# Editing a minibinder against a THUMP domain-containing protein

The target is a THUMP domain-containing protein from Geobacteraceae, and the sequence used here may be a single domain of it. The site of interest is a patch of loops and neighbouring strands and helices, with a mix of aromatic and charged side chains.

Target sequence: MRDWNAVITVREGGFVPACRLLEPFGQVVRTEFFNTLAMRAPDPFRLLADLQGQLAGNPDIAAWISRFMPVQHLFSFRSAAEFELRSRETVLEWLPRLAGTSFHVRMHRRGFKGRLSSAEEERFLDGFLLNRLSEAGTPATIAFDDPDTIIAVETIGPRAGLTLLDREHLRRFSLLHLD

The binder is a helical miniprotein of 65 residues.

Starting binder sequence: MSSAREMVRRALEYLRGLSGEEARRRMLELAAQFTAEQLAAFLDTMSDDDQREFRREVREEQRRR

Computed backbone of the complex, before any changes:
């Protein structure tokens, strides 16, 4: 599956029940990565909200799923340089939403060991956005603790999914599992 | 595809069929038996954060013996 729009991290022993839980709502595929499912759903943010609303009545969901990350933008890359080029293009649309806020890029990298570093790419995108916001006269700040916004980056091999998550998302959805 | 990657793929399929507590216990047992090449291939199936956590768990398990 190349056109996924959700990335799911499962807990140990949760793989089969997570697949069964999610399959009614879209195409779910196993990846080559240990605890990672890829999914194509009609509305992954709506599904996130539905799963979150079920947690109180079905705590087993949290025993099966560690993270459900919806994806807004998807692209391929073959190198760190290509990742950086395409991720810059992608995040530019979010500048108005970051203006005057605190934010941080949070990346979960799968594959490209020794060729792509999550810490390096987080710093790259944070720095790029800070510079562009300063140039626009709407400076922002980086906050690792309690930011207004997180830009989530999920990679599965040579594909990257990016999502902007605001305070509403971060407060409402423990299934994002960003802390 | 190396034989280490194929062994890791087979191990992942096996682990995916296990229950929560058994899956974790068996994972640590298999990891202790991996060659260095197999362990590196296994870690490459995890995110950076998951690799750090897994390495910490393996070190803790080794200390209890």
């Amino acid at each position: 599956m190349r056109d996924w729009n959700a990335v799911i991290t499962v807990r140990e022993g949760g793989f089969v029940p997570a697949c069964r839980l999610l399959e009614p709502f879209g195409q779910v595929v196993r990846t080559e990565f240990f605890n990672t499912l890829a999914m194509r759903a009609p509305d992954p943010f709506r599904l996130l909200a539905d799963l979150q609303g079920q947690l109180a009545g079905n705590p087993d969901i949290a025993a099966w799923i560690s993270r459900f990350m919806p994806v807004q933008h998807l692209f391929s890359f073959r190198s760190a340089a290509e990742f950086e080029l395409r991720s810059r293009e992608t995040v530019l649309e979010w500048l108005p939403r970051l203006a005057g806020t605190s934010f941080h890029v949070r990346m979960h990298r799968r594959g490209f060991k020794g060729r792509l570093s999550s810490a390096e790419e987080e710093r790259f995108l944070d720095g790029f956005l800070l510079n562009r916001l300063s140039e626009a006269g709407t400076p922002a700040t980086i906050a690792f603790d309690d930011p207004d916004t997180i830009i989530a980056v999920e990679t599965i091999g040579p594909r990257a999914g990016l999502t902007l998550l605001d305070r509403e998302h971060l407060r409402r959805f423990s299934l994002l599992h960003l802390d | 595809m190396s034989s280490a990657r194929e062994m890791v793929r087979r191990a992942l399929e096996y682990l995916r069929g296990l229950s929560g507590e058994e899956a974790r216990r068996r994972m640590l047992e298999l990891a202790a038996q991996f060659t260095a090449e197999q362990l590196a291939a296994f870690l490459d199936t995890m995110s950076d954060d998951d690799q750090r956590e897994f390495r910490r768990e393996v070190r803790e398990e080794q200390r209890r013996r």

All structures and binding outcomes here are computed from models of the two proteins together, not measured. Each step edits the baseline, meaning the best design so far, and is compared with it. The first baseline is the starting binder, which the modelling cannot place reliably on the target.

## Step 1: L15M+D44V

Does predicted binding go up, go down or stay flat after L15M+D44V?

It goes down. L15M exchanges one hydrophobic side chain for a more flexible one in the binder's first helix, and D44V replaces an acid with a branched hydrocarbon in the third. Neither version has a dependable position on the target, so there are no contacts to explain the decline or to separate the edits. The starting binder remains the baseline.

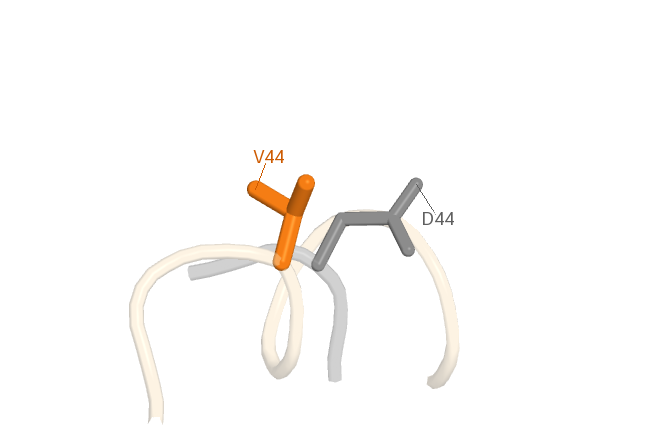
Close-up of D44V with the old binder laid onto the new pose, the old side chain gray and the new one orange; target residues, blue in the close-ups, are too distant to appear here. Throughout, dashed lines are the polar contacts of just the one model drawn; the description keeps to bonds found in a majority of the models.

## Step 2: Q51E

Is Q51E likely to make the binder stickier toward the target?

Yes, the prediction is a stickier binder. The design now settles into a defined position, with E51, in its fourth helix, forming a salt bridge to the target's K113. Glutamate is nearly the same shape as glutamine but carries a negative charge, so attraction to this lysine plausibly helps to anchor the binder. Q51E joins the baseline.

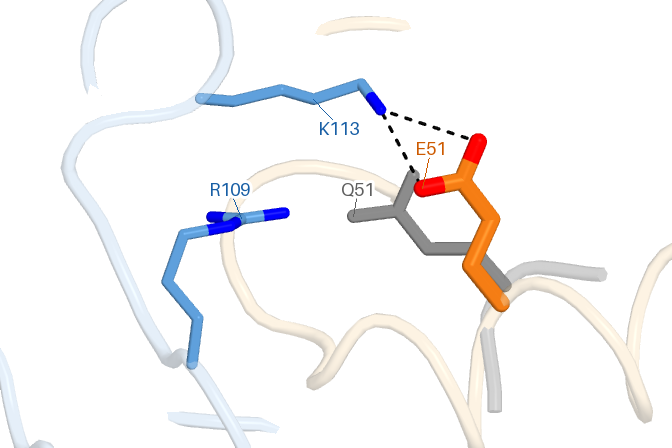
Close-up of Q51E with the target's R109 and K113.

## Step 3: M46L+D48Y

Which way does predicted affinity move with M46L+D48Y?

It moves sharply downward. In the baseline, M46, in the loop between the binder's third and fourth helices, rests against the target's F34. D48, in the fourth helix, forms a salt bridge with the target's R109 and hydrogen bonds with S118, including its backbone. The edited binder has no reliable placement. Tyrosine is bulky and cannot supply aspartate's charge, while leucine branches where methionine does not. Either could be responsible, and both are dropped.

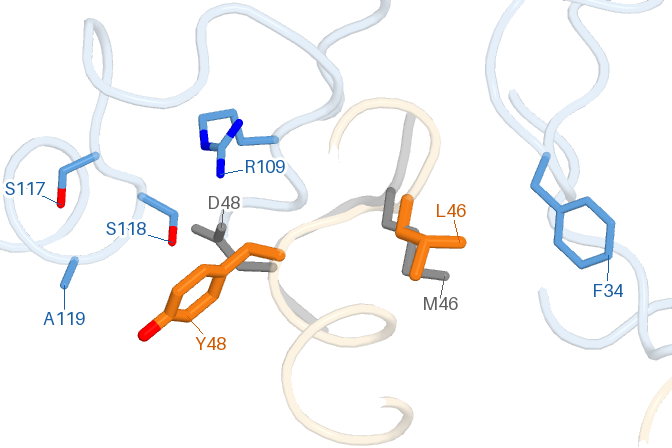
Close-up of M46L+D48Y with the target's F34, R109, S117, S118 and A119.

## Step 4: M46W

Is the M46W version predicted to be a better binder than the baseline?

No, it comes out as a poorer one. With tryptophan in place of the methionine that touches the target's F34, the model no longer docks the binder with any certainty. An aromatic ring might seem a natural partner for phenylalanine, but this large, rigid one may not fit where a slim, flexible chain does. M46 stays.

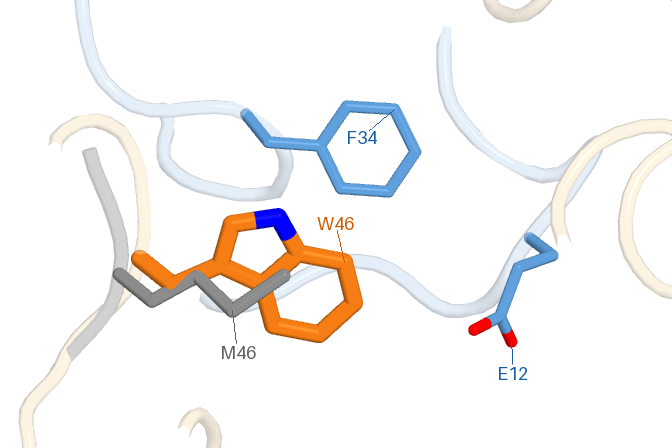
Close-up of M46W with the target's E12 and F34.

## Step 5: R16E+M27K

Does the R16E+M27K variant show enhanced predicted affinity over the baseline?

Yes, it is enhanced. In the binder's first helix, R16 lies against the target's F15; E16 keeps that contact and adds a salt bridge to R30. In the second helix, M27 touches the target's F34; K27 does too, while also meeting the target's E12 and forming a salt bridge with it. The binder's E13 also comes to rest against R30.

Both new side chains seem to combine a nonpolar stem for packing with a tip that complements a nearby charge. Their separate contributions are unknown, and both enter the baseline.

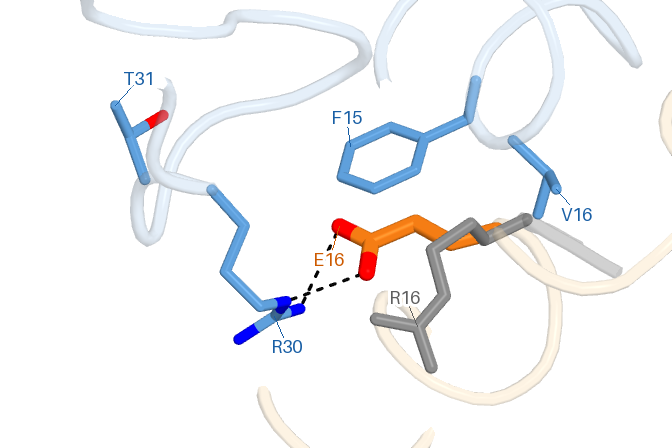
Close-up of R16E with the target's F15, V16, R30 and T31.

## Step 6: E57A

After E57A, is modelled binding up, down or flat?

It is down by a large margin. E57, in the binder's fourth helix, sits near the target's E12, another negative charge, whereas A57 makes no lasting contact with the target. Removing an apparent repulsion should help, so the contacts explain this result poorly. The binder's K27 does lose its packing against the target's E12, hinting that E57 may help to position nearby side chains. E57 is retained.

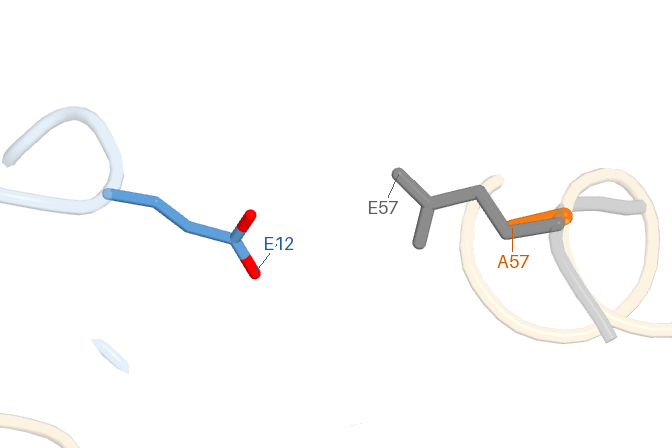
Close-up of E57A with the target's E12.

## Step 7: T45W

Should T45W make the binder cling more tightly to the target?

No, it is expected to cling far less tightly. T45, in the binder's third helix, nestles against the target's F33, and its backbone hydrogen bonds to the backbone of F34. With tryptophan here, the binder has no well-defined position. Backbone pairing needs a close approach, which so large a side chain probably obstructs. The baseline is unchanged.

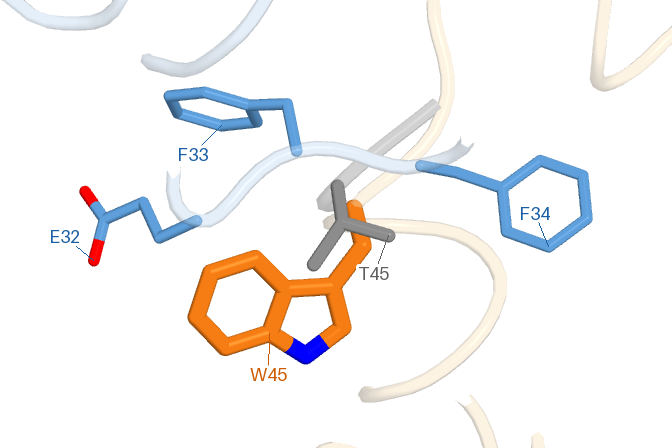
Close-up of T45W with the target's E32, F33 and F34.

## Step 8: A23L+D50M

In which direction does A23L+D50M take the computed affinity?

It takes it steeply downward. A23, in the binder's second helix, touches the target's E12, and D50, in the fourth, lies against F34. After both become larger and hydrophobic, the complex cannot be modelled with confidence. Leucine may crowd a space that suits alanine, or position 50 may need a polar group, but the paired edit cannot distinguish these. Neither is kept.

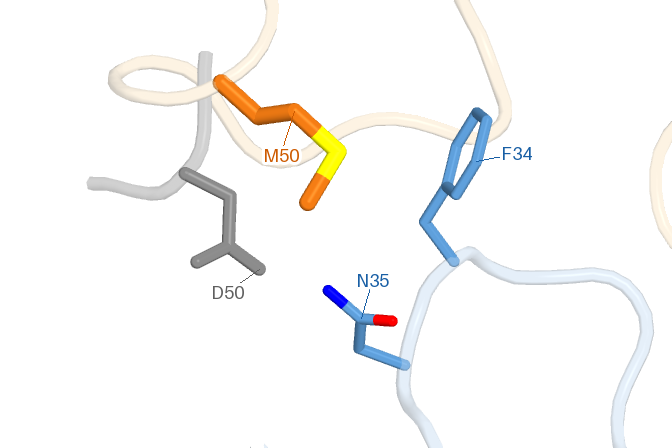
Close-up of D50M with the target's F34 and N35.

## Step 9: T45L

Compared with the baseline, is the T45L version the better binder in the model?

No, it is modelled as the poorer one. L45 preserves threonine's contact with the target's F33 and the backbone hydrogen bond to F34, and it also touches E32, which gains a salt bridge with the binder's R5. However, the binder's E13 loses its packing and salt bridge with the target's R30, and its D44 loses a hydrogen bond to the backbone of K113.

The larger side chain seems to shift the binder at the expense of contacts elsewhere. Together with T45W, this suggests limited room at position 45. Threonine stays.

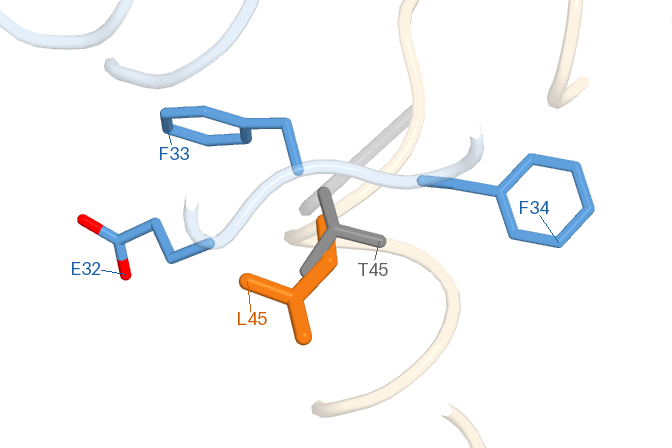
Close-up of T45L with the target's E32, F33 and F34.

## Step 10: G20N+K27N

Is affinity predicted to be enhanced in the G20N+K27N variant?

No, it is greatly diminished. Both positions lie in the binder's second helix, where G20 just grazes the target's E12 and G13, and K27 contacts F34 and forms a salt bridge with E12. The variant finds no dependable placement. Asparagine lacks lysine's reach and charge, and it adds bulk where glycine has no side chain. Either change could do the damage, and both are discarded.

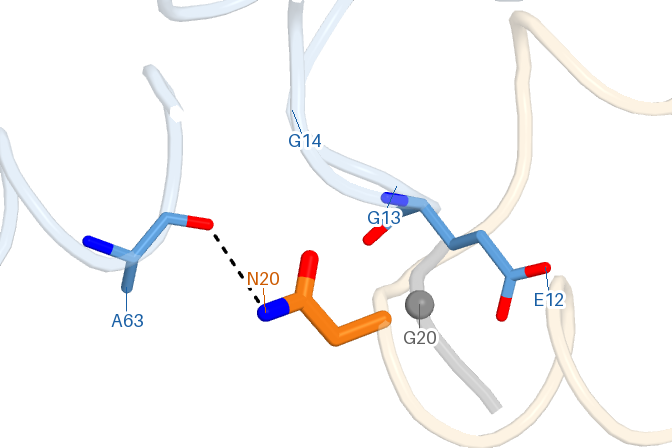
Close-up of G20N with the target's E12, G13, G14 and A63.

## Step 11: E13Q+E51Q

Does predicted binding rise, fall or hold level after E13Q+E51Q?

It falls a long way. In the baseline, the binder's E13, in the first helix, lies against the target's R30 and forms a salt bridge with it, while E51 pairs with K113. With both acids neutralized, the binder's position becomes uncertain. This fits the benefit of Q51E in step 2, but it does not show whether the charge at position 13 matters. Both glutamates remain after this step.

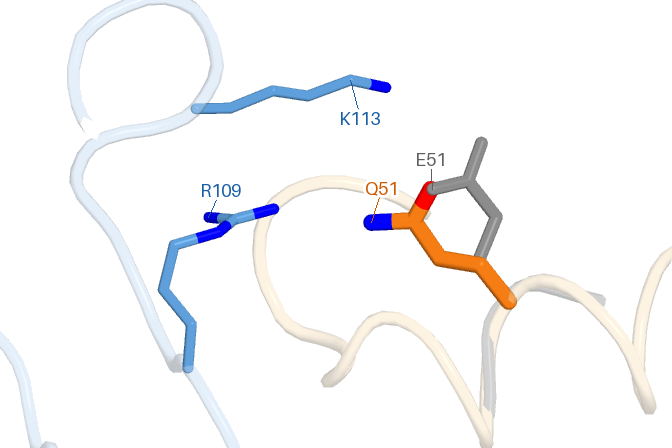
Close-up of E51Q with the target's R109 and K113.

## Step 12: M46I

Is the binder likely to be stickier with M46I?

No, it is predicted to be much less sticky. Isoleucine is hydrophobic and similar in size to the methionine that meets the target's F34, yet the binder no longer docks reliably. Branching next to the backbone may restrict the loop or spoil the fit. Since tryptophan also fares worse, as does leucine alongside D48Y, methionine's flexible, unbranched shape seems to matter more than hydrophobicity alone. M46 is kept.

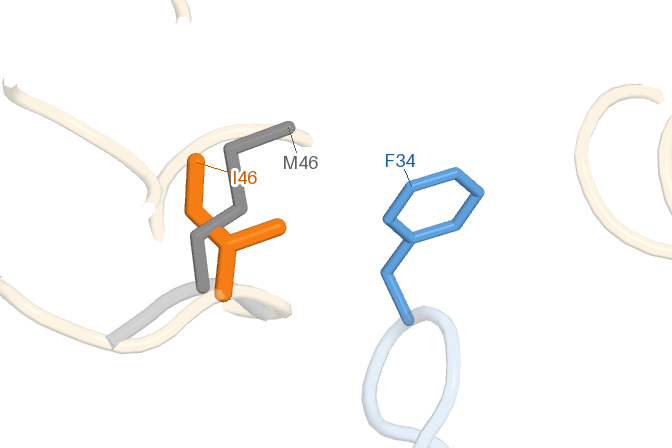
Close-up of M46I with the target's F34.

## Step 13: E13R

Where does the modelled affinity go with E13R?

It goes strongly upward. The binder's R13 still lies against the target's R30, but the salt bridge gives way to two neighbouring positive charges. Elsewhere, the binder's R9 now touches the target's E32, and its D44 gains both packing and a backbone-to-backbone hydrogen bond with G111.

Charge alone would suggest the opposite result. Arginines can stack their flat ends, and the binder's E16 may offset the repulsion, but the gain could equally come from better seating across the site. The result also makes E51Q the likelier cause of the loss in step 11. E13R joins the baseline.

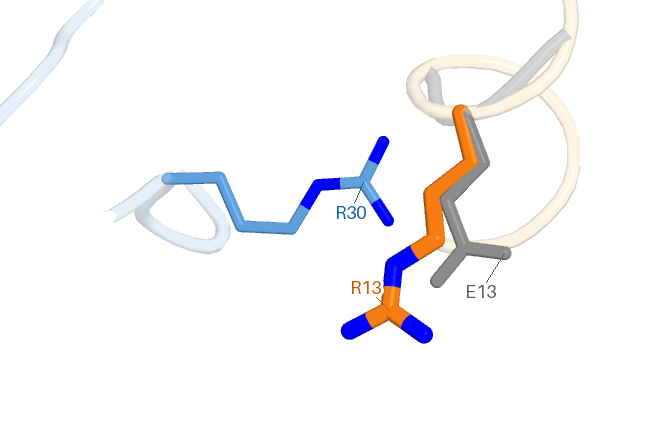
Close-up of E13R with the target's R30.

## Step 14: D50Q

Does the model rate the D50Q version a better binder than the baseline?

Yes, it is the better binder in the prediction. Like aspartate, Q50 rests against the target's F34, and it adds a hydrogen bond to that residue's backbone. Glutamine is longer, uncharged and able to donate hydrogen bonds, which plausibly suits a spot beside an aromatic ring and exposed backbone. The binder's D44 also gains a salt bridge with the target's R109, while its D49 loses a salt bridge with R106 and a hydrogen bond with H108. D50Q is carried forward.

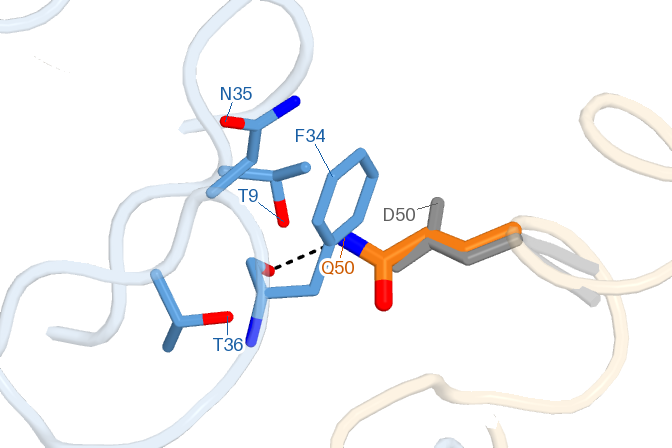
Close-up of D50Q with the target's T9, F34, N35 and T36.

## Step 15: Y14E+Q33A

Does the Y14E+Q33A variant have higher computed affinity than the baseline?

Yes, it is higher. Neither position 14, in the binder's first helix, nor position 33, in its second, makes persistent contact with the target before or after editing. Elsewhere, the binder's L12 gains contact with the target's F33, and its L43 with K113. The binder's K27 loses packing against the target's E12, and its D44 loses the salt bridge to R109.

The effect is presumably indirect, perhaps through how the helices sit together, and the contacts do not reveal which edit helps. Both enter the baseline.

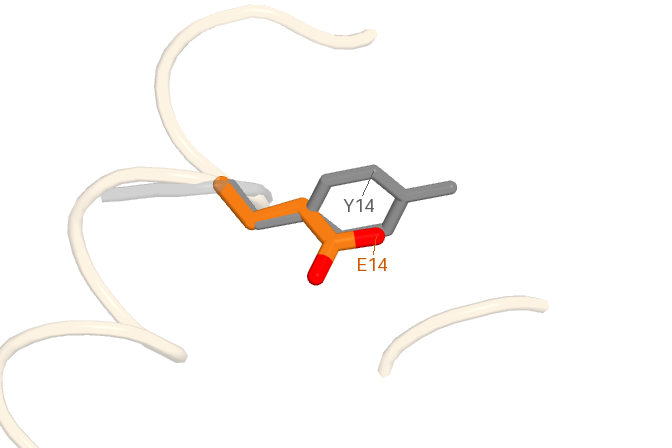
Close-up of Y14E, with no target residue near enough to be drawn.

## Step 16: Q50W

Is predicted binding up, down or flat with Q50W?

It is far down. W50 spreads across the target's T9, F34 and N35 but gives up glutamine's hydrogen bond to the F34 backbone. The binder's L43 loses contact with the target's K113, its T45 loses packing against F34, and its D44 loses a hydrogen bond to the F112 backbone. The binder's R5 gains a salt bridge with the target's E32, while its E57 moves near the similarly charged E12. The bulky ring appears to win local contact by disturbing the wider fit. Q50 stays.

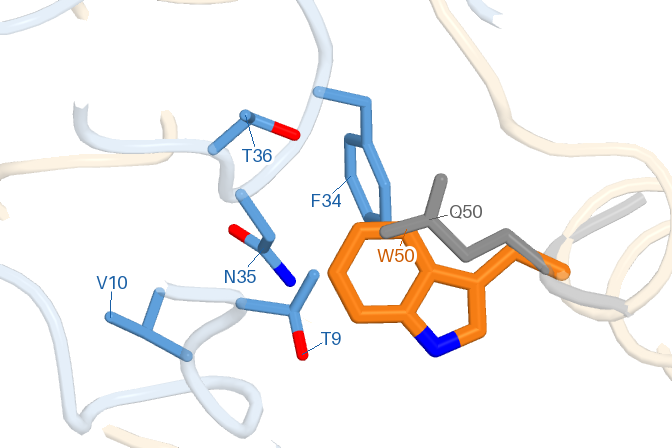
Close-up of Q50W with the target's T9, V10, F34, N35 and T36.

## The best design

The overall best is the baseline from step 15, carrying E13R+Y14E+R16E+M27K+Q33A+D50Q+Q51E. It is predicted to bind far better than the starting binder, and its interface is modelled with confidence.

Final binder sequence: MSSAREMVRRALRELEGLSGEEARRRKLELAAAFTAEQLAAFLDTMSDDQEREFRREVREEQRRR

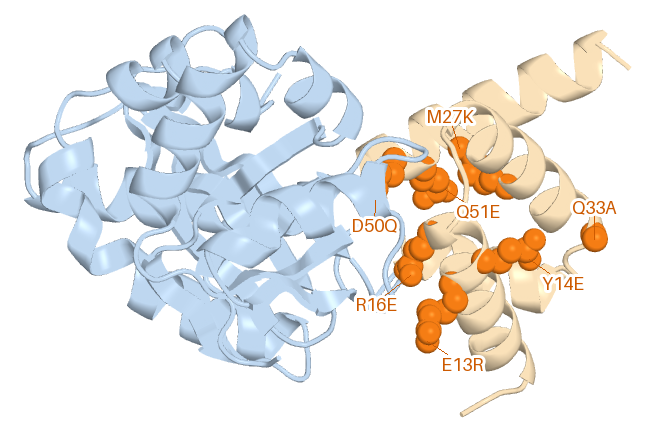
The whole final complex, with the target pale blue, the binder pale orange and the side chains that differ from the start as orange spheres.

## What this target wants from a binder

The predictions favor a close fit around the target's F33 and F34. The binder's L12 and T45 touch both rings, and its K27, F42, M46 and Q50 gather around F34. Of the side chains tried, position 45 does best with compact threonine, 46 with flexible methionine and 50 with glutamine. T45 and Q50 also hydrogen bond to the F34 backbone.

On the target's basic side, the models favor acids: the binder's E51 pairs with K113, D48 with R109 and D49 with R67, with the clearest evidence for E51. The binder's D44 hydrogen bonds to the target's backbone from G111 to K113. Elsewhere, the binder's E16 and K27, favored as a pair, complement the target's R30 and E12, and arginine is preferred to glutamate at position 13 despite facing R30.

The predictions argue against extra bulk at binder positions 45 and 50, tryptophan or isoleucine at 46, and neutralizing E51. They also caution against tidying the interface by charge alone, since replacing the apparently ill-placed E57 with alanine sharply lowers predicted binding.